# Lab Notebook: A Three-Helix Minibinder on Acyl Carrier Protein

## The surface being covered

The binder sits on one face of a small helical protein, where a greasy patch is ringed by acidic side chains. The target is acyl carrier protein from Bacillota, which carries growing acyl chains during fatty acid synthesis. No laboratory binding data enter these pages: structures and outcomes alike are computed.

Target sequence: MNFEEKIISIIKNNTEGKNKDVTISTDIRKDLGIDSFDSLMVITALEDEFSIYIPDTDFEGINTVSDIIRLLLEKYPDLGEKSYD

Starting binder sequence: PSLAEEIVELQDELKKKLAAREGNWTEIDELIAEMLEKADEKLAEQKAEMAANKAREEEFSEEEREEIKESNKQFLKNLIRVLKRILARLEASQ

Modelled complex:
């Protein structure tokens, strides 16, 4: 799968979004209702999948899936060029 | 130590550090206590799921059983990292 699809998969697996339609415009807080703990679970899953580090402070300003994509590509642009399982 | 033992050690450490600050909790300490309760809930949910899977293990192929074991291992590893992040926030707030 591509980078966007992989991020959506990670979010769905680590939140209450498993049975919901999650897109790049989905607001993970308002639409999926994640709390601070869910945010840490998502952060750690992203770090594990992509072998990266995400400071908690960077994630505090994140609301949409598209915000996550932008954050990751700004720091690690090569991530958008790979295929993911 | 095993992943389960490491989780217990981290939970115990967090609980001790929060208890030592009782009466002087900041908003950050309260958030950390809430996250620790959530971690307990998620762990309990995972344990219940694993017990249910064990009870019906004959319904799974060897491949499916291995996937279930690997998924649980990954959950425990992620939970350890989350608990370590929570501990770091608590230590930075002192």

At the centre of the target's patch lie Phe37, Leu40, Met41 and Thr44. Around them sit the acids Asp35, Asp38, Glu47, Asp48 and Asp56.

The binder reaches this surface with its second and third helices. From helix 2, Met35 packs against target Ser36 and Leu40, Ala39 rests on Phe37, and Lys38 and Lys42 pair with Asp35 and Asp38 while also touching Phe37. From helix 3, Phe75, Leu79, Val82 and Ile86 cover the greasy centre. Gln74 hydrogen-bonds to Asp48, and Arg81, Arg85 and Arg89 face the acids. Each step below is compared with the parent, the best design so far.

## Step 1: R81Y

As far as binding the target goes, R81Y is predicted to be detrimental. The parent remains the starting design.

Binder Arg81, on helix 3, forms salt bridges with target Glu47 and Asp48 and hydrogen-bonds to the backbone of Thr44. Tyr81 keeps only packing on Thr44. Nearby, binder Asn78 gains contact with Thr44 while Val82 loses it. A plausible inference is that an uncharged aromatic ring suits this polar edge poorly.

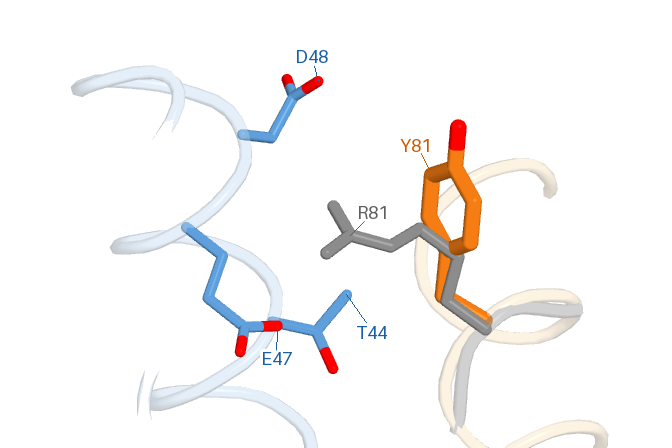
Close-up of R81Y, with the old side chain in gray, the new one in orange and target residues Thr44, Glu47 and Asp48 in blue. The close-ups each come from a single predicted structure, whose polar contacts are dashed; only those that persist from model to model count as bonds in the text.

## Step 2: A39M/K42D

A39M/K42D, set against the parent, is predicted to underperform it by a wide margin. Neither mutation is kept.

Both positions are on binder helix 2. In the parent, Ala39 packs on target Phe37, and Lys42 touches Phe37 while pairing with Asp38. With both mutations, the prediction settles on no trustworthy arrangement, so the new contacts cannot be read. Asp42 would place a negative charge near the target's own Asp38, and repulsion there may contribute, but the step does not separate the two mutations.

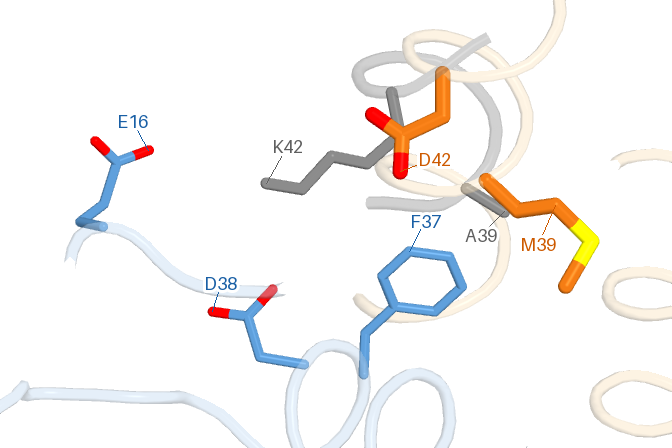
Close-up of K42D and A39M, with target residues Glu16, Phe37 and Asp38.

## Step 3: Q74H/R85L

When Q74H/R85L is introduced into the parent, predicted binding to the target is weakened. The parent stands.

On binder helix 3, Gln74 gives up its hydrogen bond to target Asp48, and His74 finds no lasting partner. Arg85 had bridged Glu47 and Asp56 and hydrogen-bonded to the backbone of Ile54; Leu85 only grazes Thr44. Binder Asn78 gains hydrogen bonds to Thr44 and to the backbone of Met41, while Ile86 loses Leu40. Leucine's lack of charge beside two acids is a likely factor, though the pair is tested together.

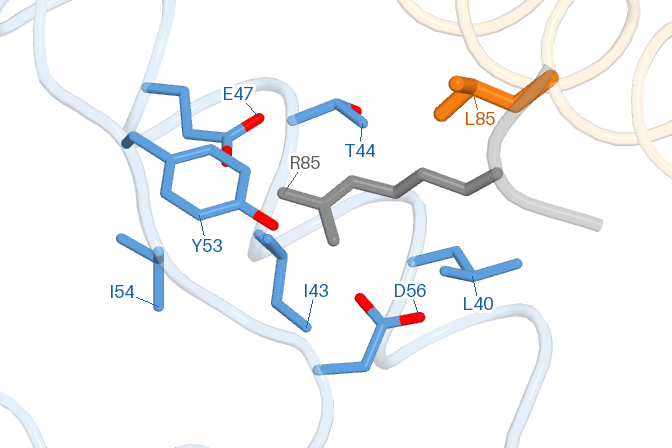
Close-up of R85L, with target residues Leu40, Ile43, Thr44, Glu47, Tyr53, Ile54 and Asp56.

## Step 4: K42R

K42R on the target: a probable improvement, by prediction. It is carried forward, and the parent now has Arg42.

Binder Lys42, on helix 2, packs on target Phe37 and pairs with Asp38. Arg42 keeps the packing, but the salt bridge no longer appears. The listed contacts therefore do not explain the gain. What the mutation does preserve is a positive charge close to an acidic part of the target, which is at least compatible with the result.

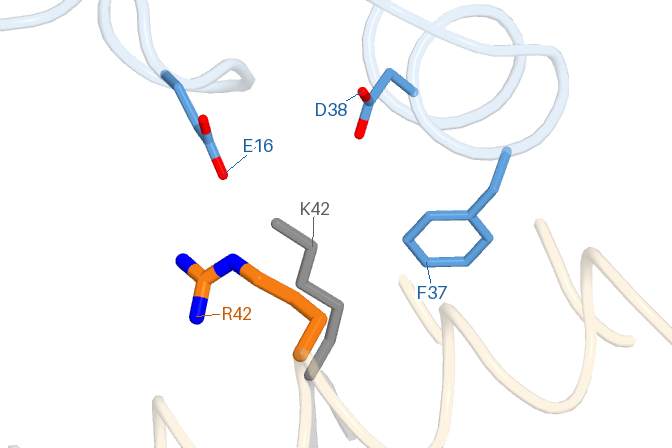
Close-up of K42R, with target residues Glu16, Phe37 and Asp38.

## Step 5: A39L/R81E

As far as binding the target goes, A39L/R81E is predicted to be detrimental. The Arg42 parent is unchanged.

Leu39 still packs on target Phe37, as Ala39 did, and binder Leu31 newly touches Ser36. At position 81, the salt bridges to Glu47 and Asp48 and the hydrogen bond to the Thr44 backbone disappear, leaving Glu81 packed on Thr44. One possible reason is crowding from the larger side chain at position 39, but this step alone cannot assign the loss to either mutation.

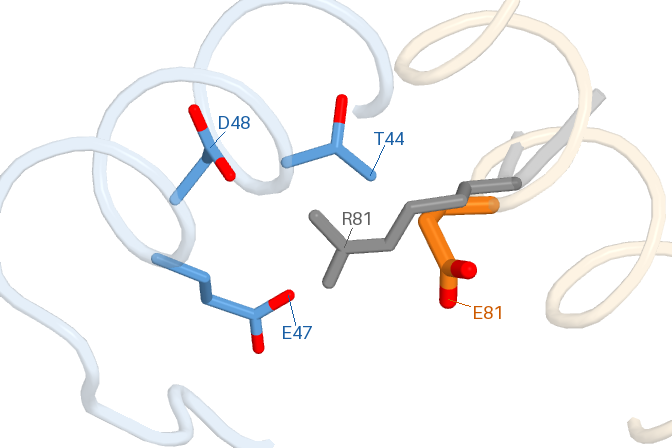
Close-up of R81E, with target residues Thr44, Glu47 and Asp48.

## Step 6: N78W/R85V

N78W/R85V, set against the parent, is predicted to underperform it by a wide margin. Neither mutation is kept.

Both residues lie on binder helix 3. Asn78 makes only light contact with target Asn14, Met41, Thr44, Ala45 and Asp48. Arg85 is more firmly engaged, with salt bridges to Glu47 and Asp56 and a hydrogen bond to the Ile54 backbone. The double mutant yields no dependable pose, so its contacts remain unknown. Valine cannot supply the charge that Arg85 offers those acids, which may be part of the problem; the effect of Trp78 is not isolated.

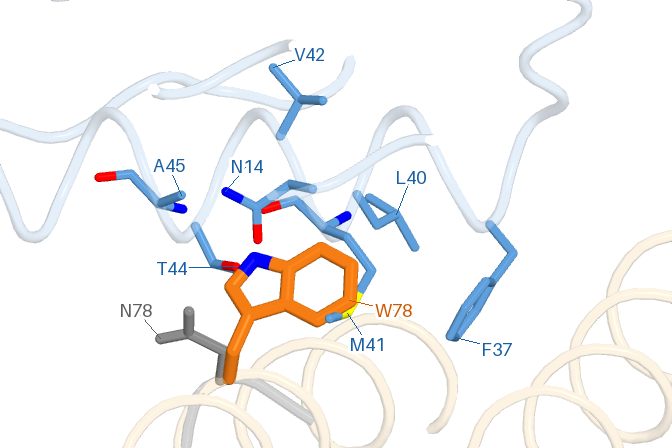
Close-up of N78W laid onto the earlier design's pose, with target residues Asn14, Phe37, Leu40, Met41, Val42, Thr44 and Ala45.

## Step 7: K77R/R81E

When K77R/R81E is introduced into the parent, predicted binding to the target is improved. Both mutations are carried forward.

Binder position 77, on helix 3, has no lasting target contact as either lysine or arginine. At position 81, Arg81 loses its salt bridges to Glu47 and Asp48 and its hydrogen bond to the Thr44 backbone; Glu81 retains packing on Thr44. On contacts alone this looks like a loss, so they do not explain the improvement. The credit belongs to the pair, since neither mutation is tested by itself.

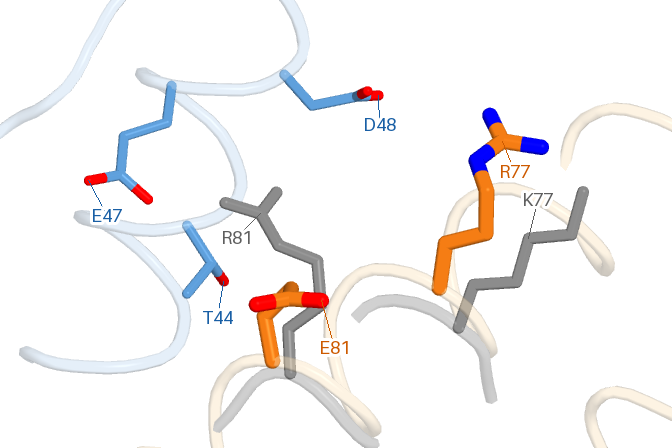
Close-up of R81E and K77R, with target residues Thr44, Glu47 and Asp48.

## Step 8: A39I

A39I on the target: a probable impairment, by prediction. The parent keeps Ala39.

This step changes position 39 alone. On binder helix 2, Ala39 packs on target Phe37, and Ile39 does the same, so the type of contact is unchanged. The likely difference is size: a bulkier side chain may crowd the space against Phe37. That reading also fits the poorer predictions for the combinations containing Leu39 and Met39.

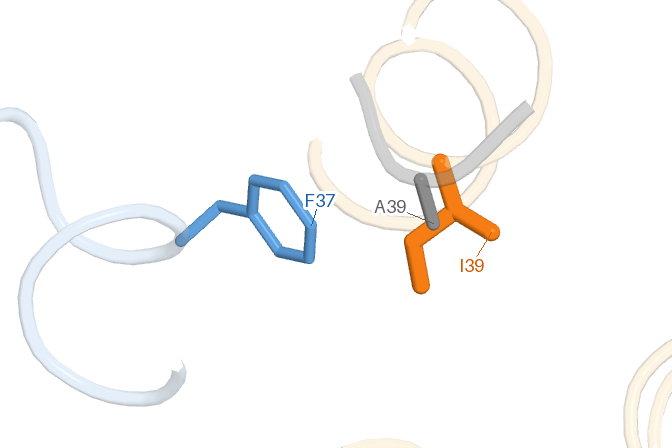
Close-up of A39I, with target residue Phe37.

## Step 9: K38L/V82Y

As far as binding the target goes, K38L/V82Y is predicted to be strongly detrimental. The parent is retained.

Binder Lys38, on helix 2, pairs with target Asp35 and packs on both Asp35 and Phe37. Val82, on helix 3, sits over Phe37, Leu40, Met41 and Thr44. Once both are replaced, no reliable binding arrangement emerges. Leu38 has no charge with which to answer Asp35, a plausible contributor, but the damage cannot be divided between the two mutations.

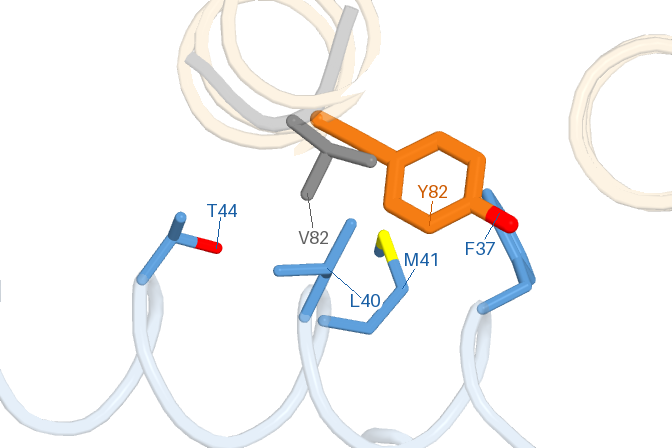
Close-up of V82Y laid onto the earlier design's pose, with target residues Phe37, Leu40, Met41 and Thr44.

## Step 10: N78I/R89M

N78I/R89M, set against the parent, is predicted to outperform it. Both mutations are carried forward.

On binder helix 3, Asn78 packs on target Thr44 and Ala45. Ile78 keeps those contacts and adds Met41 and Asp48. Arg89 gives up its salt bridge with Asp56 and its packing on Leu40, leaving Met89 with only a marginal touch on Leu40. Binder Met35 now reaches Leu40 as well. The broader nonpolar contact of Ile78 may outweigh the lost charge pair, though the two mutations are not separated.

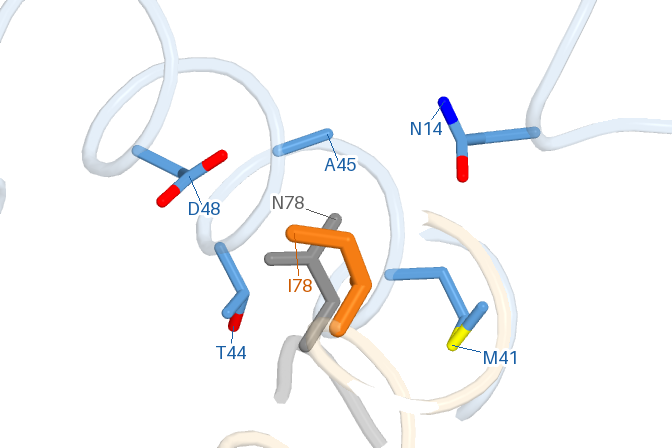
Close-up of N78I, with target residues Asn14, Met41, Thr44, Ala45 and Asp48.

## Step 11: I28T/I80V

When I28T/I80V is introduced into the parent, predicted binding to the target is left essentially unchanged. The parent keeps both isoleucines.

Position 28 is on binder helix 2 and position 80 on helix 3. Neither has a lasting target contact before or after mutation. The one recorded difference is indirect: binder Ile78 no longer packs on target Asp48. The near-neutral result is consistent with both changes lying away from the direct interface.

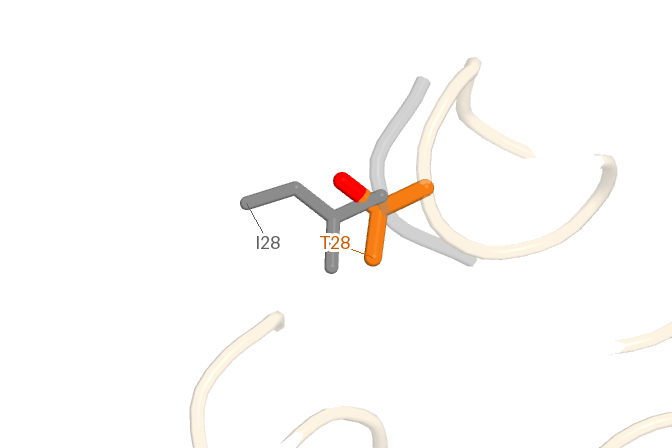
Close-up of I28T, where no target residue is close enough to be drawn.

## Step 12: E58G/E81K

E58G/E81K on the target: a probable wash, by prediction. The parent keeps both glutamates.

Binder Glu58, on helix 2, touches nothing on the target, and neither does Gly58. On helix 3, Glu81 packs on target Thr44; Lys81 does too, and adds a salt bridge with Asp48. Opposite charges explain that new pairing, but it brings no visible net gain. Because Gly58 comes with it, a small benefit from Lys81 could be hidden.

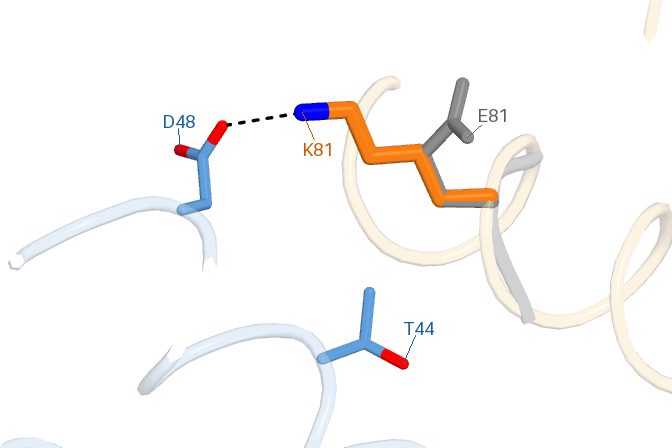
Close-up of E81K, with target residues Thr44 and Asp48.

## Step 13: L79F

As far as binding the target goes, L79F is predicted to be neutral. The parent keeps Leu79.

Binder Leu79, on helix 3, packs on target Phe37. Phe79 holds the same contact, and its neighbour Ile86 now reaches Phe37 too. Both side chains are nonpolar, which probably explains why the exchange is tolerated. The additional contact from Ile86 does not translate into a clear predicted advantage.

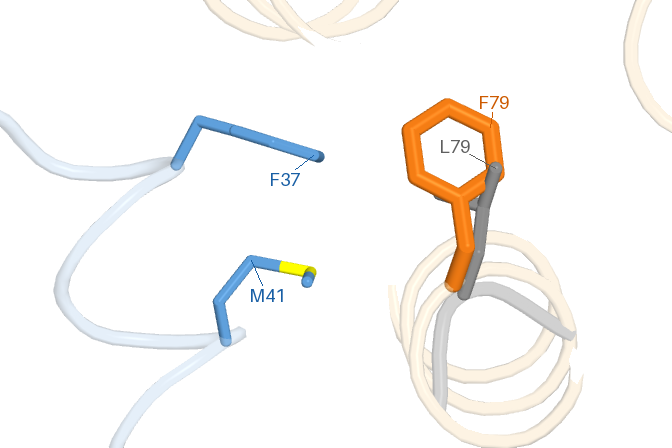
Close-up of L79F, with target residues Phe37 and Met41.

## Step 14: E34A

E34A, set against the parent, is predicted to match it. The parent keeps Glu34.

This binder residue is on helix 2 but makes no lasting contact with the target. Ala34 makes none either, and no neighbouring contact is recorded as changing. With nothing at the interface altered, a neutral result is unsurprising. Removing the negative charge here appears to carry neither a cost nor a benefit.

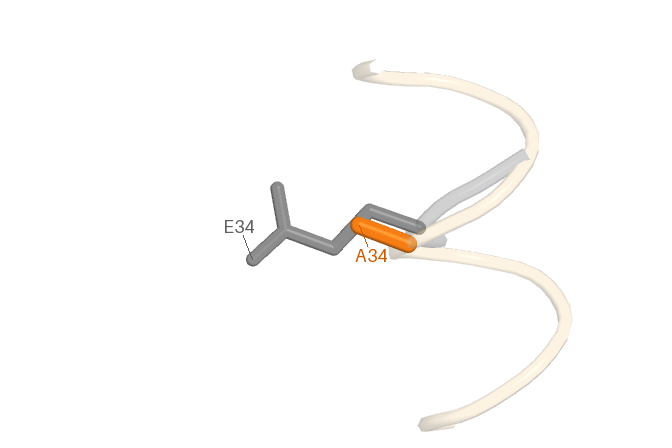
Close-up of E34A, where no target residue is close enough to be drawn.

## Step 15: R77H/M89W

When R77H/M89W is introduced into the parent, predicted binding to the target is greatly weakened. Neither mutation is kept.

Binder position 77, on helix 3, stays free of lasting target contact. Further along, Met89 brushes target Leu40, whereas Trp89 holds nothing steadily. The binder's placement shifts, and Met35 loses its packing on Leu40. Trp89 may be too bulky for this edge, but His77 changes at the same time, so the cause remains uncertain.

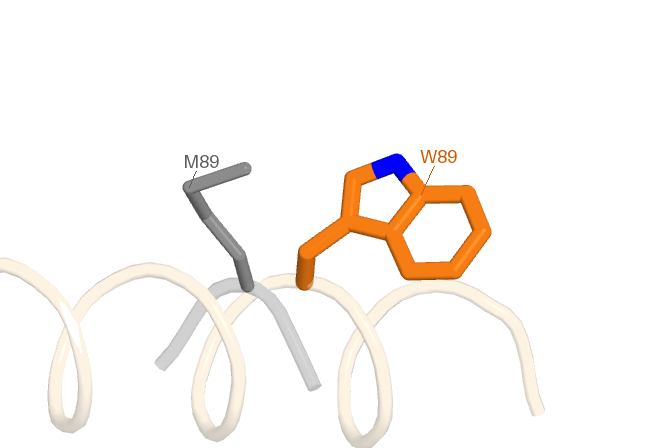
Close-up of M89W with the old binder laid onto the new pose, where no target residue is close enough to be drawn.

## Step 16: L43F/Q94N

L43F/Q94N on the target: a probable severe impairment, by prediction. The parent stands.

Binder Leu43 is on helix 2 and Gln94 in the terminal loop. Neither has a lasting target contact in the parent, yet the double mutant produces no credible pose. The contacts do not explain so large a loss. Phenylalanine is bulkier than leucine and might disturb the binder itself, but that is only a possibility, and Asn94 is not tested separately.

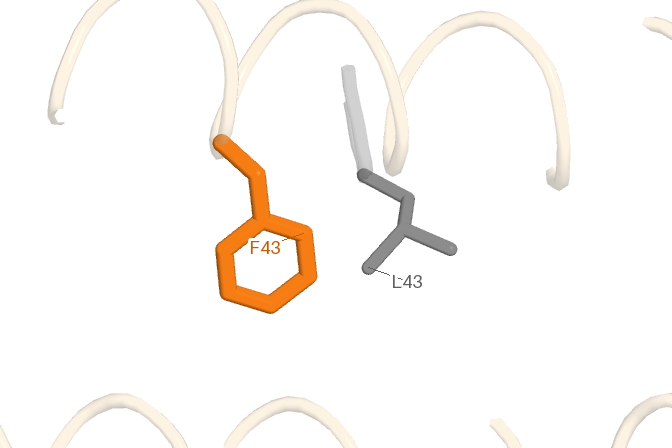
Close-up of L43F laid onto the earlier design's pose, where no target residue is close enough to be drawn.

## Step 17: R42Q/E81H

As far as binding the target goes, R42Q/E81H is predicted to be detrimental. The parent keeps Arg42 and Glu81.

On binder helix 2, Gln42 packs on target Phe37 just as Arg42 does. On helix 3, His81 packs on Thr44 just as Glu81 does. The listed contacts are therefore the same, and they do not account for the decline. Losing the positive charge at position 42, near target Asp38, is a reasonable suspect, although His81 may share the blame.

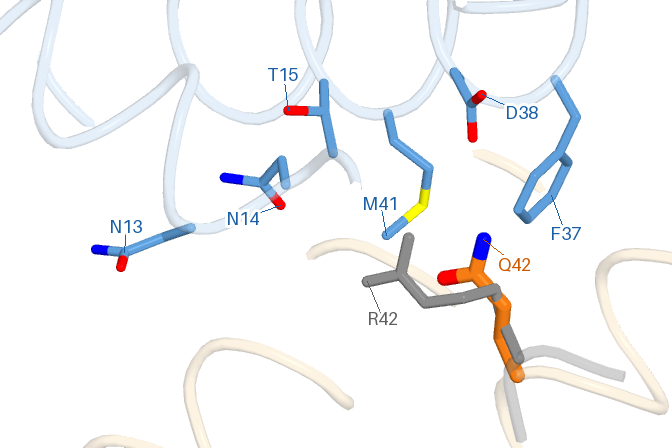
Close-up of R42Q, with target residues Asn13, Asn14, Thr15, Phe37, Asp38 and Met41.

## Step 18: L79S/R85M

L79S/R85M, set against the parent, is predicted to underperform it by a wide margin. Both original residues stay.

In the parent, binder Leu79 packs on target Phe37. Arg85 forms salt bridges with Glu47 and Asp56 and hydrogen-bonds to the backbone of Ile54. After the double mutation, the predicted complex has no dependable arrangement. Met85 cannot replace arginine's charge, a likely contributor, while the small, polar Ser79 is a second change whose share cannot be measured here.

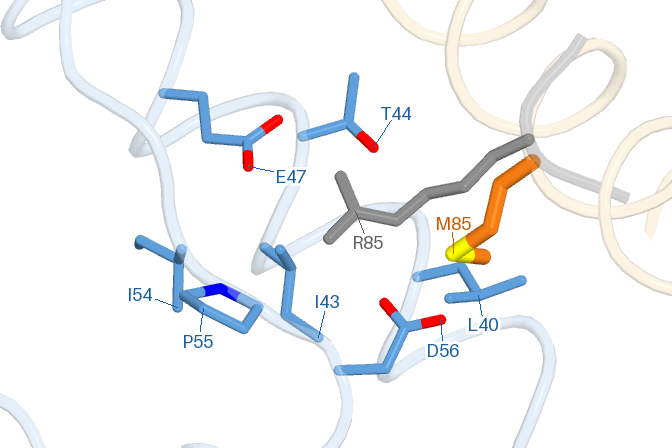
Close-up of R85M laid onto the earlier design's pose, with target residues Leu40, Ile43, Thr44, Glu47, Ile54, Pro55 and Asp56.

## Step 19: L3Y

When L3Y is introduced into the parent, predicted binding to the target is left essentially unchanged. The parent keeps Leu3.

Position 3 lies on binder helix 1, away from the two helices that meet the target. Neither Leu3 nor Tyr3 makes a lasting target contact, and no other contact is recorded as changing. The added aromatic ring and hydroxyl group have nothing on the target to engage, which fits the flat result.

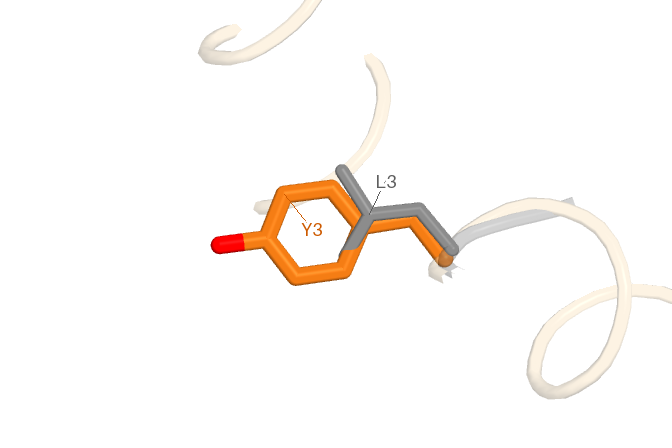
Close-up of L3Y, where no target residue is close enough to be drawn.

## The resulting design

The overall best is the parent from step 10, carrying K42R, K77R, R81E, N78I and R89M. It is predicted to bind far better than the starting design, and its modelled interface is confident.

Final binder sequence: PSLAEEIVELQDELKKKLAAREGNWTEIDELIAEMLEKADERLAEQKAEMAANKAREEEFSEEEREEIKESNKQFLRILIEVLKRILAMLEASQ

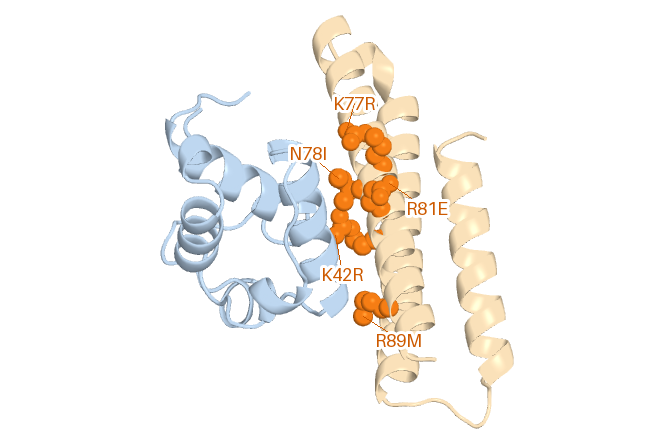
The whole final complex, with the target in pale blue, the binder in pale orange and the side chains that differ from the start as orange spheres.

## What this target wants from a binder

The predictions favor a nonpolar core edged by selected positive charges. Binder Met35, Phe75, Leu79, Val82 and Ile86 cover the target's Phe37, Leu40, Met41 and Thr44. Position 79 accepts leucine or phenylalanine about equally. Isoleucine at 78 extends the core, though its gain arrived together with R89M.

Position 39 favors small alanine against target Phe37. Isoleucine alone is predicted to be worse, and the combinations with leucine or methionine also fall short.

Charge matters by location. Position 42 favors arginine over lysine, while the pairs containing aspartate or glutamine there do worse. Arg85 deserves protection: it engages target Glu47, Asp56 and the Ile54 backbone, and every pair replacing it with a nonpolar residue is predicted to lose. Lys38, facing Asp35, is also best kept, though its replacement was tested only alongside V82Y.

Position 81 is a caution against counting salt bridges. Glutamate succeeds alongside Arg77, and lysine with Gly58 is about equal, despite their different charges. Tyrosine was worse in the original parent, and histidine was part of a losing pair.

Avoid assuming that a residue without target contacts is free to change. Positions 3 and 34 tolerate the single mutations tried, but L43F/Q94N is predicted to be severely damaging. Bulky tryptophan at 78 or 89 also appears only in failed pairs, so it is a risk rather than a proven culprit.